Client: The target is a bacterial anti-sigma factor antagonist: MEIKKIDKKKFIIVKVSGRLDASTAPLYEEKCRSFIVEGHNKMIIDLNDLEYISSAGLRSILSIGKKIKSNNGKYLFCNLQPMVSDVFKISGFNAIFPVFNTLEDAIEEI

The starting binder is an antibody Fv: VH: EVQLLESGGGVVQPGGSLRLSCAASGFTFRFYAMNWVRQAPGRGLEWVSAISEDEGSTYYADSVKGRFTISRDNSKNTLYLQMNSLRAEDTAVYYCAKNVISVVGGLLHESMDYWGQGTLVTVSS VL: DIVMTQSPLSLPVTPGEPASISCRSSQSLVDSYGNTNLDWYLQKPGQSPQLLIYLASYRASGVPDRFSGSGSGTDFTLKISRVEAEDVGVYYCMQGYNHLYTFGQGTRLEIK

A model of the two together, with the target as the first chain:
Amino acid sequence: MEIKKIDKKKFIIVKVSGRLDASTAPLYEEKCRSFIVEGHNKMIIDLNDLEYISSAGLRSILSIGKKIKSNNGKYLFCNLQPMVSDVFKISGFNAIFPVFNTLEDAIEEI
Amino acid sequence: EVQLLESGGGVVQPGGSLRLSCAASGFTFRFYAMNWVRQAPGRGLEWVSAISEDEGSTYYADSVKGRFTISRDNSKNTLYLQMNSLRAEDTAVYYCAKNVISVVGGLLHESMDYWGQGTLVTVSS
Amino acid sequence: DIVMTQSPLSLPVTPGEPASISCRSSQSLVDSYGNTNLDWYLQKPGQSPQLLIYLASYRASGVPDRFSGSGSGTDFTLKISRVEAEDVGVYYCMQGYNHLYTFGQGTRLEIK
């Protein structure tokens, strides 16, 4: 799993690639918490290159979401591949996090 | 409809081996963690083992560590339990069970929402 | 390991009357995410277990509203407001803390 941050001054884009599972979820949490400590409370999570997510990955997203919400921030998702999109739907994540088809759509809403 | 069907039970001598299978249907198998739970005759439920959706994490009860190996084949929608060095106390009906994935009240809920019918393993001494 | 202790182990009930089953854990079941990882399962005679209650107090799909769960930390209760004949079976509490599940001994509910 790789995580890349793109700083856009008023928000960041966080690109996550590979797999978000039990072995990588701690890295996702660590990286996103460090971005929050740096003052970034508006994040677009670009999942274009994320091929897989497990329940541990979902839990890590929830954990970061709670922190961003407590800071009155924004936490948006985009470019979900079919498998990840289906997992968001069956878990109910679509009901609690804004999900966009494209990065451009997410940028318009952040 | 979710269905889980265990097979591979039978009679085996102490020290022997068996491999259990659980065929899954009615849901997208690779999205869900899976469990084995056993019940000795006339006794309560005992959790045995769990495996993550991606096979990356396995968990075992202390009573079976080093003797049992959980695995899955997501291309065949099948969960397995390889049981080695079997003992009399391993005699039980073995159930497979599917975890749920759902957000409730901002929390992830992962209970065992569907169970198979079980397969009987008898370790005769 | 977390030990789950149920009481009573046998519970004869007159139909139409309430029933209450207690479950106690050897340590808190609240995890680092704030989950209270306590489930209740019912095993009816000759059947596989079925989920009744999760996260201590939420009813699983299709479970009648006469079933309710409560408690937090280490002390939990399953209540049936009015027992029906179909409620006969063995009730198990289960902890799911840190992916290492443990069941209570079971409580056999019978119609007297």
């Amino acid at each position: 799993m790789e995580i890349k941050k793109i700083d856009k001054k008023k928000f960041i884009i966080v690109k996550v690639s590979g797999r978000l599972d039990a072995s990588t979820a701690p890295l996702y949490e660590e990286k996103c918490r460090s971005f929050i400590v740096e003052g970034h409370n508006k994040m677009i999570i670009d999942l274009n290159d994320l091929e897989y997510i497990s329940s541990a990955g979902l839990r890590s997203i929830l954990s970061i979401g709670k922190k961003i919400k407590s800071n009155n921030g924004k936490y948006l998702f985009c470019n979900l591949q079919p498998m990840v999109s289906d997992v968001f739907k069956i878990s109910g994540f679509n009901a609690i996090f804004p999900v966009f088809n494209t990065l451009e759509d997410a940028i318009e809403e952040i | 409809e979710v269905q889980l069907l265990e097979s591979g039970g039978g009679v085996v001598q102490p020290g022997g081996s068996l491999r259990l299978s659980c065929a899954a249907s009615g849901f997208t198998f690779r999205f869900y963690a899976m469990n084995w739970v056993r019940q000795a005759p006339g006794r309560g439920l005992e959790w045995v083992s769990a495996i993550s959706e991606d096979e990356g994490s396995t968990y075992y009860a202390d009573s079976v560590k080093g003797r049992f190996t959980i695995s899955r084949d997501n291309s065949k929608n099948t969960l397995y339990l390889q049981m080695n060095s079997l003992r009399a106390e391993d005699t039980a009906v073995y159930y497979c069970a599917k975890n749920v994935i759902s957000v409730v009240g901002g929390l992830l809920h992962e209970s065992m929402d569907y169970w198979g019918q079980g397969t009987l393993v008898t370790v005769s001494s | 390991d977390i030990v789950m202790t149920q009481s009573p182990l046998s519970l004869p009930v007159t139909p139409g009357e309430p029933a209450s089953i207690s479950c106690r854990s050897s340590q808190s079941l609240v995890d680092s995410y704030g989950n209270t990882n306590l489930d209740w399962y019912l095993q009816k005679p000759g059947q596989s277990p079925q989920l009744l209650i999760y996260l201590a107090s939420y009813r699983a799909s299709g479970v009648p509203d006469r079933f309710s769960g409560s408690g937090s930390g280490t002390d939990f209760t399953l209540k049936i407001s009015r027992v029906e004949a179909e409620d006969v079976g063995v009730y198990y509490c289960m902890q799911g803390y840190n992916h290492l599940y443990t069941f209570g001994q079971g409580t056999r509910l019978e119609i007297k």

Where do they meet?

Consultant: Mostly on the target's helices. VH CDR-H1 covers Met83, Asp86, Val87 and Ile90, while CDR-H2 meets Arg19, Tyr52, Ser54 and Ser55. CDR-H3 reaches from Ser55 and Arg59 to Phe93 and Ile96, and VL CDR-L1 lies near Glu29, Ser63 and Lys66. Numbering is sequential along each chain, and residues without VH or VL are the target's. All structures and effects here are computed predictions, not measurements.

Client: Does VH F31Y+D54L+S102M undermine what the starting design does well?

Consultant: Yes, it is predicted to. VH Tyr31 adds a hydrogen bond to Asp86, but VH Leu54 trades the Arg19 salt bridge for contact with Met83, and VH Met102 finds no steady partner. Hydrogen bonds to Ser55 and Ser91 also disappear. No single replacement can be blamed, and the start remains the working design.

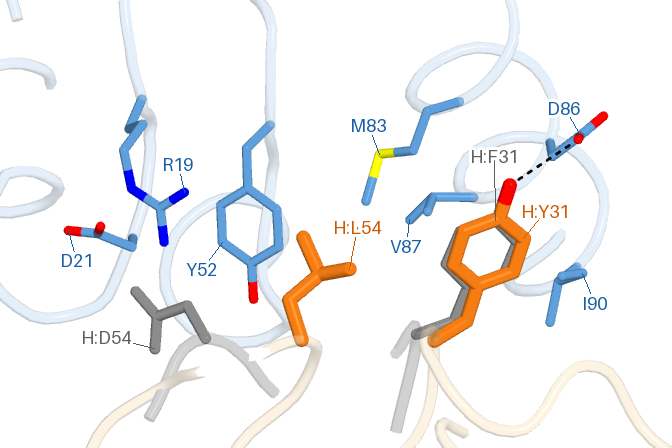
VH F31Y+D54L near Arg19, Tyr52 and Asp86, with old side chains gray, new ones orange and target residues blue. Throughout, dashed lines are the polar contacts of just the one model drawn; the discussion ignores those that don't recur across predictions.

Client: Does VH F31L weaken the interaction?

Consultant: No, the modelled interaction is essentially unaffected. The smaller leucine keeps Met83 and Ile90 but loses Asp86 and Val87. VH Arg30 gains a salt bridge to Asp86, which may compensate. The working design stays.

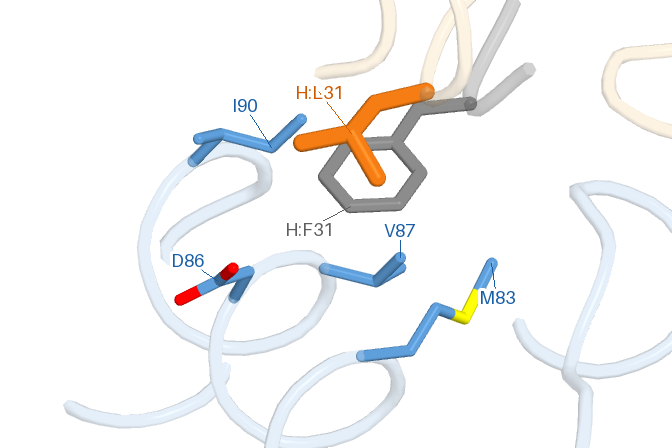
VH F31L beside Met83, Asp86, Val87 and Ile90.

Client: Does VH L108I sacrifice binding strength?

Consultant: Yes, predicted strength falls. VH Leu108 rests against Ser55 and Arg59, whereas isoleucine touches Arg59 and Leu62. Both are equally large, so branching nearer the backbone probably fits this spot less well.

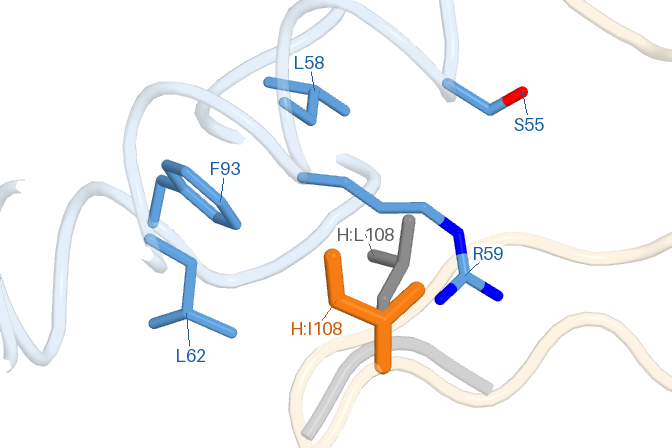
VH L108I with Ser55, Arg59 and Leu62.

Client: Does VH I101V+L108F undermine the working design?

Consultant: Yes, the prediction is worse. VH Phe108 extends its contacts to Leu58, Leu62 and Phe93, while VH Val101 only grazes the target, as isoleucine does. The contacts don't explain the loss: touching more need not mean fitting better.

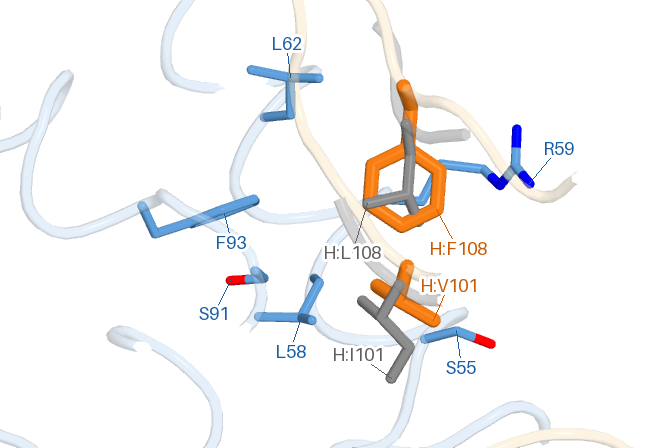
VH I101V+L108F among Ser55, Leu58, Arg59, Leu62 and Phe93.

Client: Does VH E53G+I101A+E110Y weaken the interaction?

Consultant: Yes, the prediction is far worse, with no reliable binding arrangement. In the working design, VH Glu53 and VH Glu110 both hydrogen-bond to Ser55, and the latter pairs with Arg59. Removing both carboxylates while shortening VH Ile101 may leave too little to position the loops.

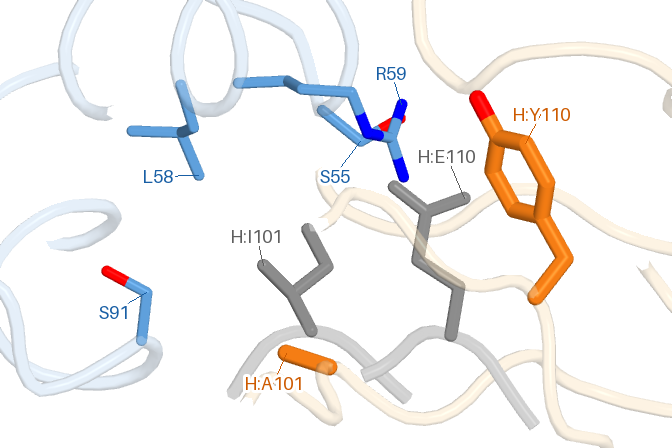
VH I101A+E110Y laid onto the earlier design's pose, near Ser55, Leu58 and Arg59.

Client: Does VH V103M + VL Y33F sacrifice strength?

Consultant: Yes, the predicted loss is large. VH Met103 keeps the backbone hydrogen bond to Ser91 and contact with Phe93, but exchanges Ile96 for Leu62 and Gly92. VL Phe33 lacks the hydroxyl that bonds to Glu29, and VH Leu108 slips off Ser55. This mutant cannot separate the two replacements.

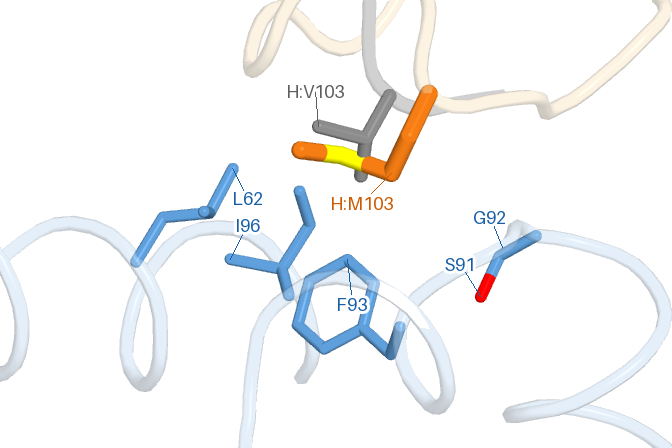
VH V103M with Leu62, Ser91, Phe93 and Ile96.

Client: Does VH I101T undermine the working design?

Consultant: Yes, it is expected to. VH Ile101 only brushes Leu58, Ile90 and Ser91, and threonine settles against Ser55 instead. A smaller, polar side chain may suit these partly hydrophobic surroundings less well.

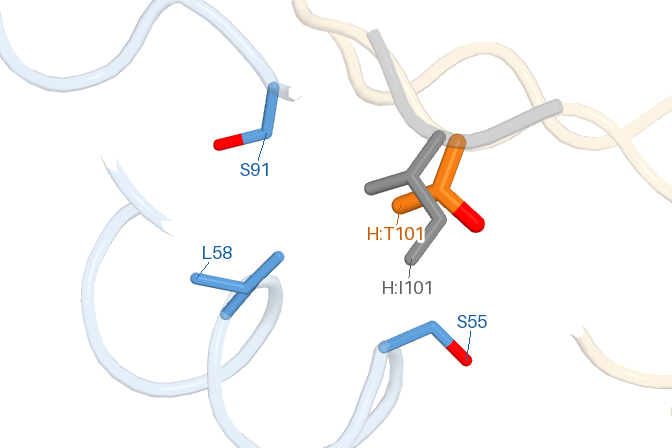
VH I101T near Ser55, Leu58 and Ser91.

Client: Does VH L107Y + VL Y33F weaken the interaction?

Consultant: No, it is predicted to hold about level, so the working design stays. VH Tyr107 skims Leu62 and Lys66 just as leucine does. VL Phe33 loses the hydrogen bonds to Glu29 and Lys66 but still lies against Arg59 and Ser63. The hydroxyl seems dispensable here, which casts suspicion on VH V103M in the earlier pair.

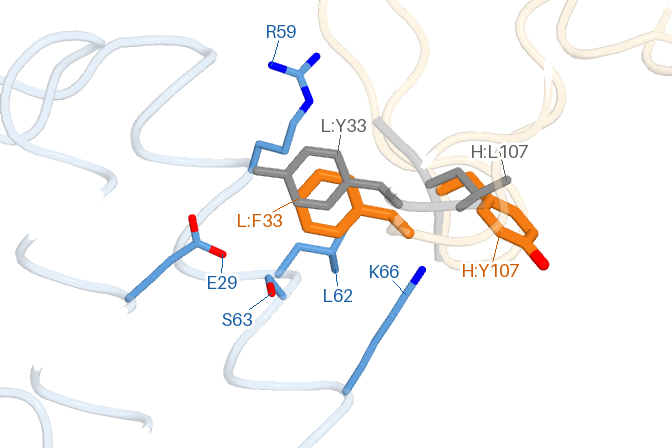
VH L107Y + VL Y33F near Glu29, Arg59, Ser63 and Lys66.

Client: Does VH G106L sacrifice strength?

Consultant: No, predicted strength improves. Glycine hardly reaches Leu62 or Lys66, whereas leucine lies against Lys66 and hydrogen-bonds to it through the backbone. VH Leu108 also gains Leu62. Lysine's long hydrocarbon stem plausibly makes a good partner for leucine. This mutant becomes the working design.

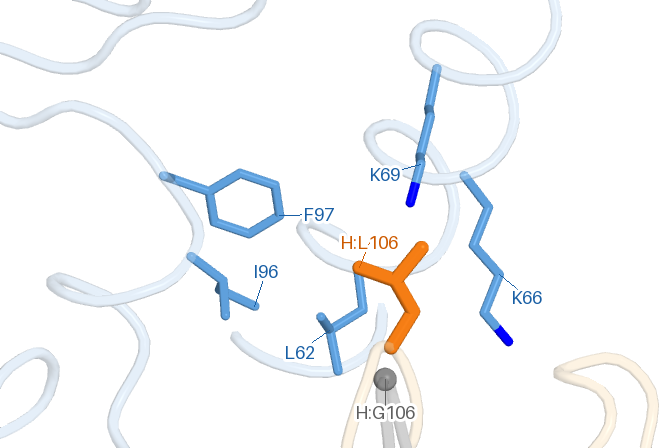
VH G106L with Leu62, Lys66 and Phe97.

Client: Does VH F31N + VL Y33W undermine that design?

Consultant: Yes, severely, in the prediction. Of the patch that VH Phe31 covers, asparagine retains only Val87. VL Trp33 keeps Arg59 and Lys66 but loses Glu29 and Ser63. Coverage thins on both sides of the site, and either loss could matter.

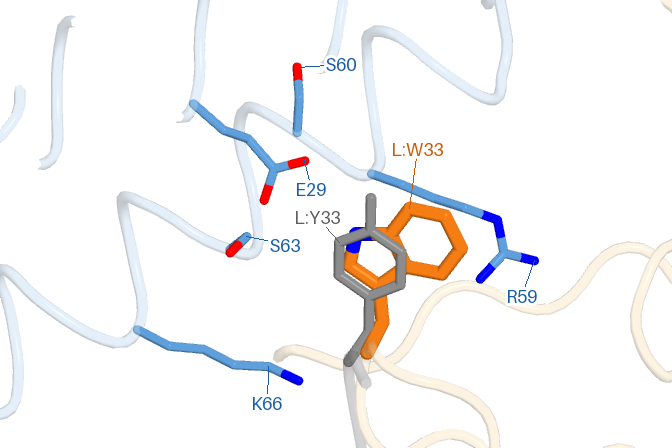
VL Y33W near Glu29, Arg59, Ser63 and Lys66.

Client: Does VH E110L weaken the interaction?

Consultant: Yes, the computed interaction weakens. VH Glu110 hydrogen-bonds to Ser55 and forms a salt bridge with Arg59, while leucine merely rests against Ser55. In this design, that contact apparently cannot repay the lost polar bonds.

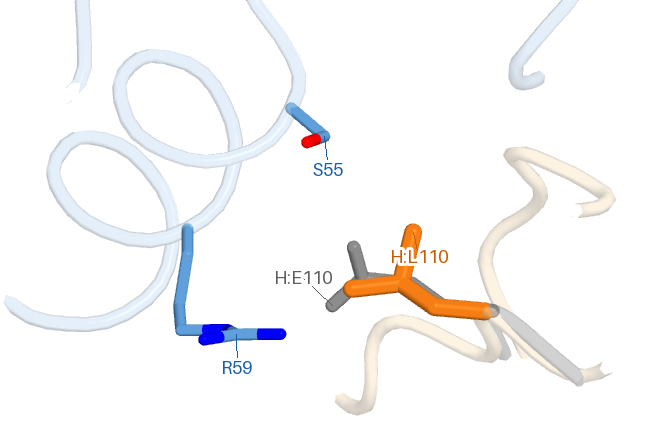
VH E110L beside Ser55 and Arg59.

Client: Does VH G105I sacrifice strength?

Consultant: Yes, predicted strength drops. Glycine grazes Ile96, and isoleucine makes no lasting contact. The contacts say little, but the loop may need glycine's backbone freedom here.

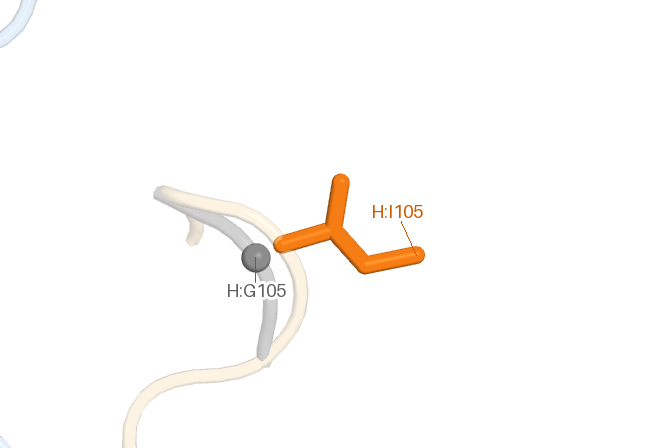
VH G105I, with no target residue close enough to draw.

Client: Does VH F31Y+E55L undermine the working design?

Consultant: No, it is predicted to build on it. VH Tyr31 preserves the ring's contacts and adds a hydrogen bond to Asp86. VH Leu55 meets Asp21 and Ser23, where glutamate has no steady contact. VH Asp54 loses its Arg19 salt bridge but also escapes the like charge of Asp21. Less negative charge near Asp21 may help, though neither replacement is isolated. Both join the working design.

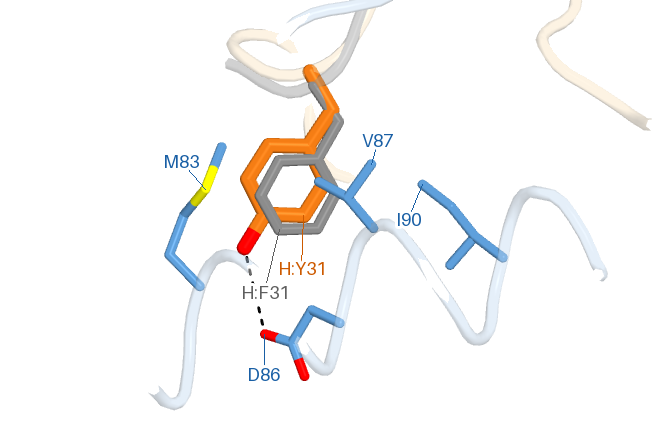
VH F31Y with Met83, Asp86, Val87 and Ile90.

Client: Does VH I101H + VL Y33W weaken the interaction?

Consultant: Yes, it is predicted to. VH His101 keeps Ser55 and Leu58, adds Ile90 and hydrogen-bonds to Ser91, while VL Trp33 retains all of tyrosine's contacts. These contacts don't account for the decline, though burying a polar histidine could carry a cost.

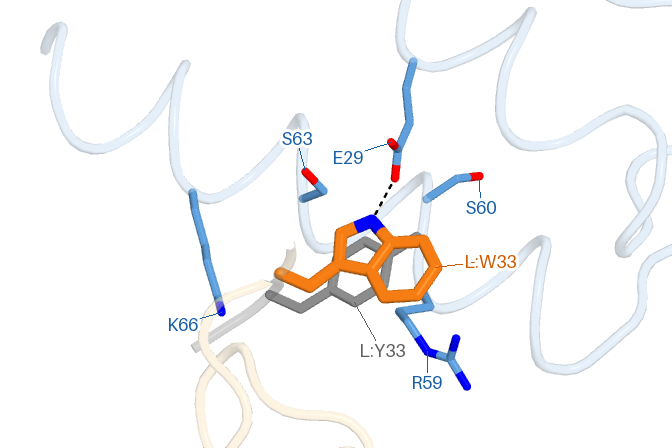
VL Y33W alongside Glu29, Arg59, Ser63 and Lys66.

Client: Does VH Y31L+E110D sacrifice strength?

Consultant: Yes, a great deal of predicted strength. VH Leu31 loses Asp86 entirely. The shorter VH Asp110 still pairs with Arg59 but no longer reaches Ser55, and VH Asp54 again sits near the like-charged Asp21. Leucine is tolerated at VH position 31 in the starting design, so it may not be the sole cause.

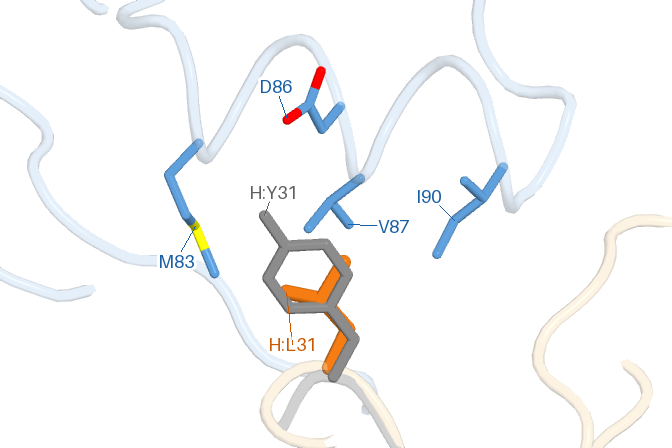
VH Y31L beside Met83, Asp86, Val87 and Ile90.

Client: Does VH E110L + VL V30L+G96S undermine the working design?

Consultant: No, the prediction improves, and all three are carried forward. VH Leu110 again trades the polar bonds for contact with Ser55, and neither VL position steadily touches the target, before or after. Elsewhere, VH Asp54 gains a backbone hydrogen bond to Arg19, and VH Leu55 reaches Ala22. Since VH E110L alone fares worse in an earlier design, the VL replacements or the intervening VH F31Y+E55L may change how the loops sit.

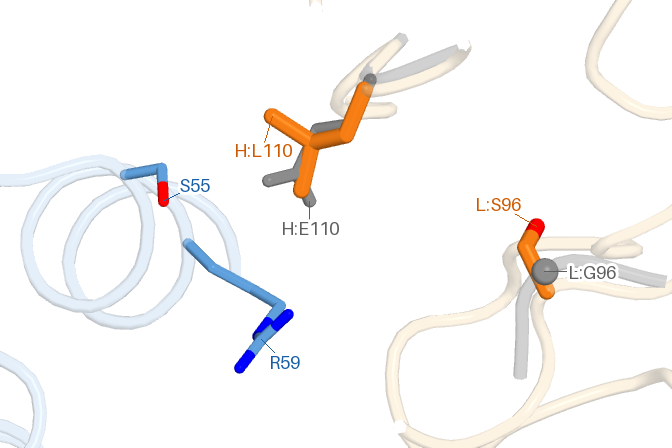
VH E110L + VL G96S with Ser55 and Arg59.

Client: Does VH Y31L+G105A+L108Y weaken the interaction?

Consultant: Yes, the prediction is much worse and yields no trustworthy pose. The mutant removes the hydroxyl that bonds to Asp86, restricts a flexible loop position, and puts a ring where VH Leu108 fits against Ser55, Arg59 and Leu62. Any of these could contribute.

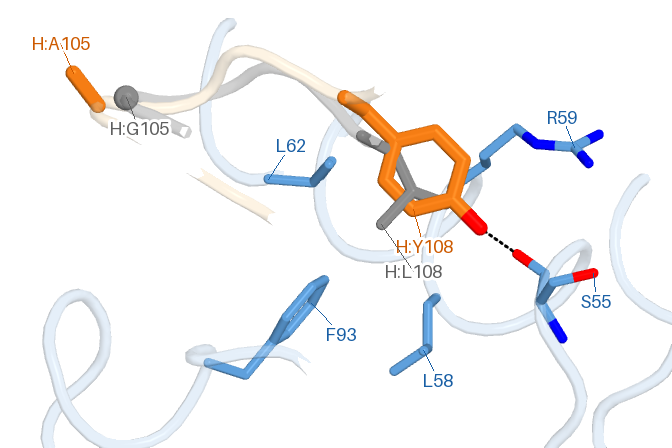
VH G105A+L108Y near Ser55, Arg59, Leu62 and Phe93.

Client: Which design comes out best?

Consultant: The one carrying VH F31Y+E55L+G106L+E110L and VL V30L+G96S. It is predicted to bind far better than the start, with a confidently modelled interface. Its sequence is: VH: EVQLLESGGGVVQPGGSLRLSCAASGFTFRYYAMNWVRQAPGRGLEWVSAISEDLGSTYYADSVKGRFTISRDNSKNTLYLQMNSLRAEDTAVYYCAKNVISVVGLLLHLSMDYWGQGTLVTVSS VL: DIVMTQSPLSLPVTPGEPASISCRSSQSLLDSYGNTNLDWYLQKPGQSPQLLIYLASYRASGVPDRFSGSGSGTDFTLKISRVEAEDVGVYYCMQSYNHLYTFGQGTRLEIK

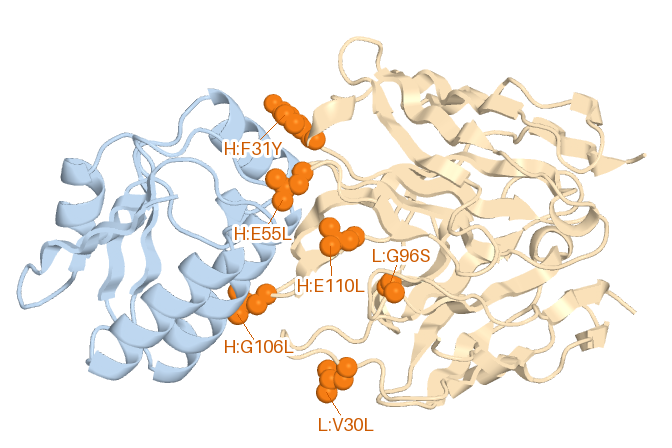
The final complex, with the target pale blue, the binder pale orange and side chains that differ from the start as orange spheres.

Client: So what does this target want from a binder?

Consultant: The predictions favor a hydrophobic CDR-H3 of the right shape: VH Ile101 by Ser55, VH Val103 against Phe93 and Ile96, VH Leu106 against Lys66 and Phe97, and VH Leu108 across Ser55, Arg59 and Leu62, with glycine kept at VH position 105.

Around that core, they favor VH Tyr31 covering Met83 and Val87 while bonding to Asp86, VH Leu55 by Asp21 to Ser23, and a tyrosine-sized ring at VL position 33 over Arg59 and Ser63. VH Glu53 and VH Asp54 supply hydrogen bonds around Ser55, Ser54 and Arg19. VH position 110 depends on context: glutamate beats leucine in a direct comparison, yet leucine appears in the best design.

They disfavor isoleucine at VH positions 105 and 108 and threonine at VH position 101. More tentatively, since these appear only in combinations, avoid rings at VH position 108, methionine at VH position 103, asparagine at VH position 31 and tryptophan at VL position 33.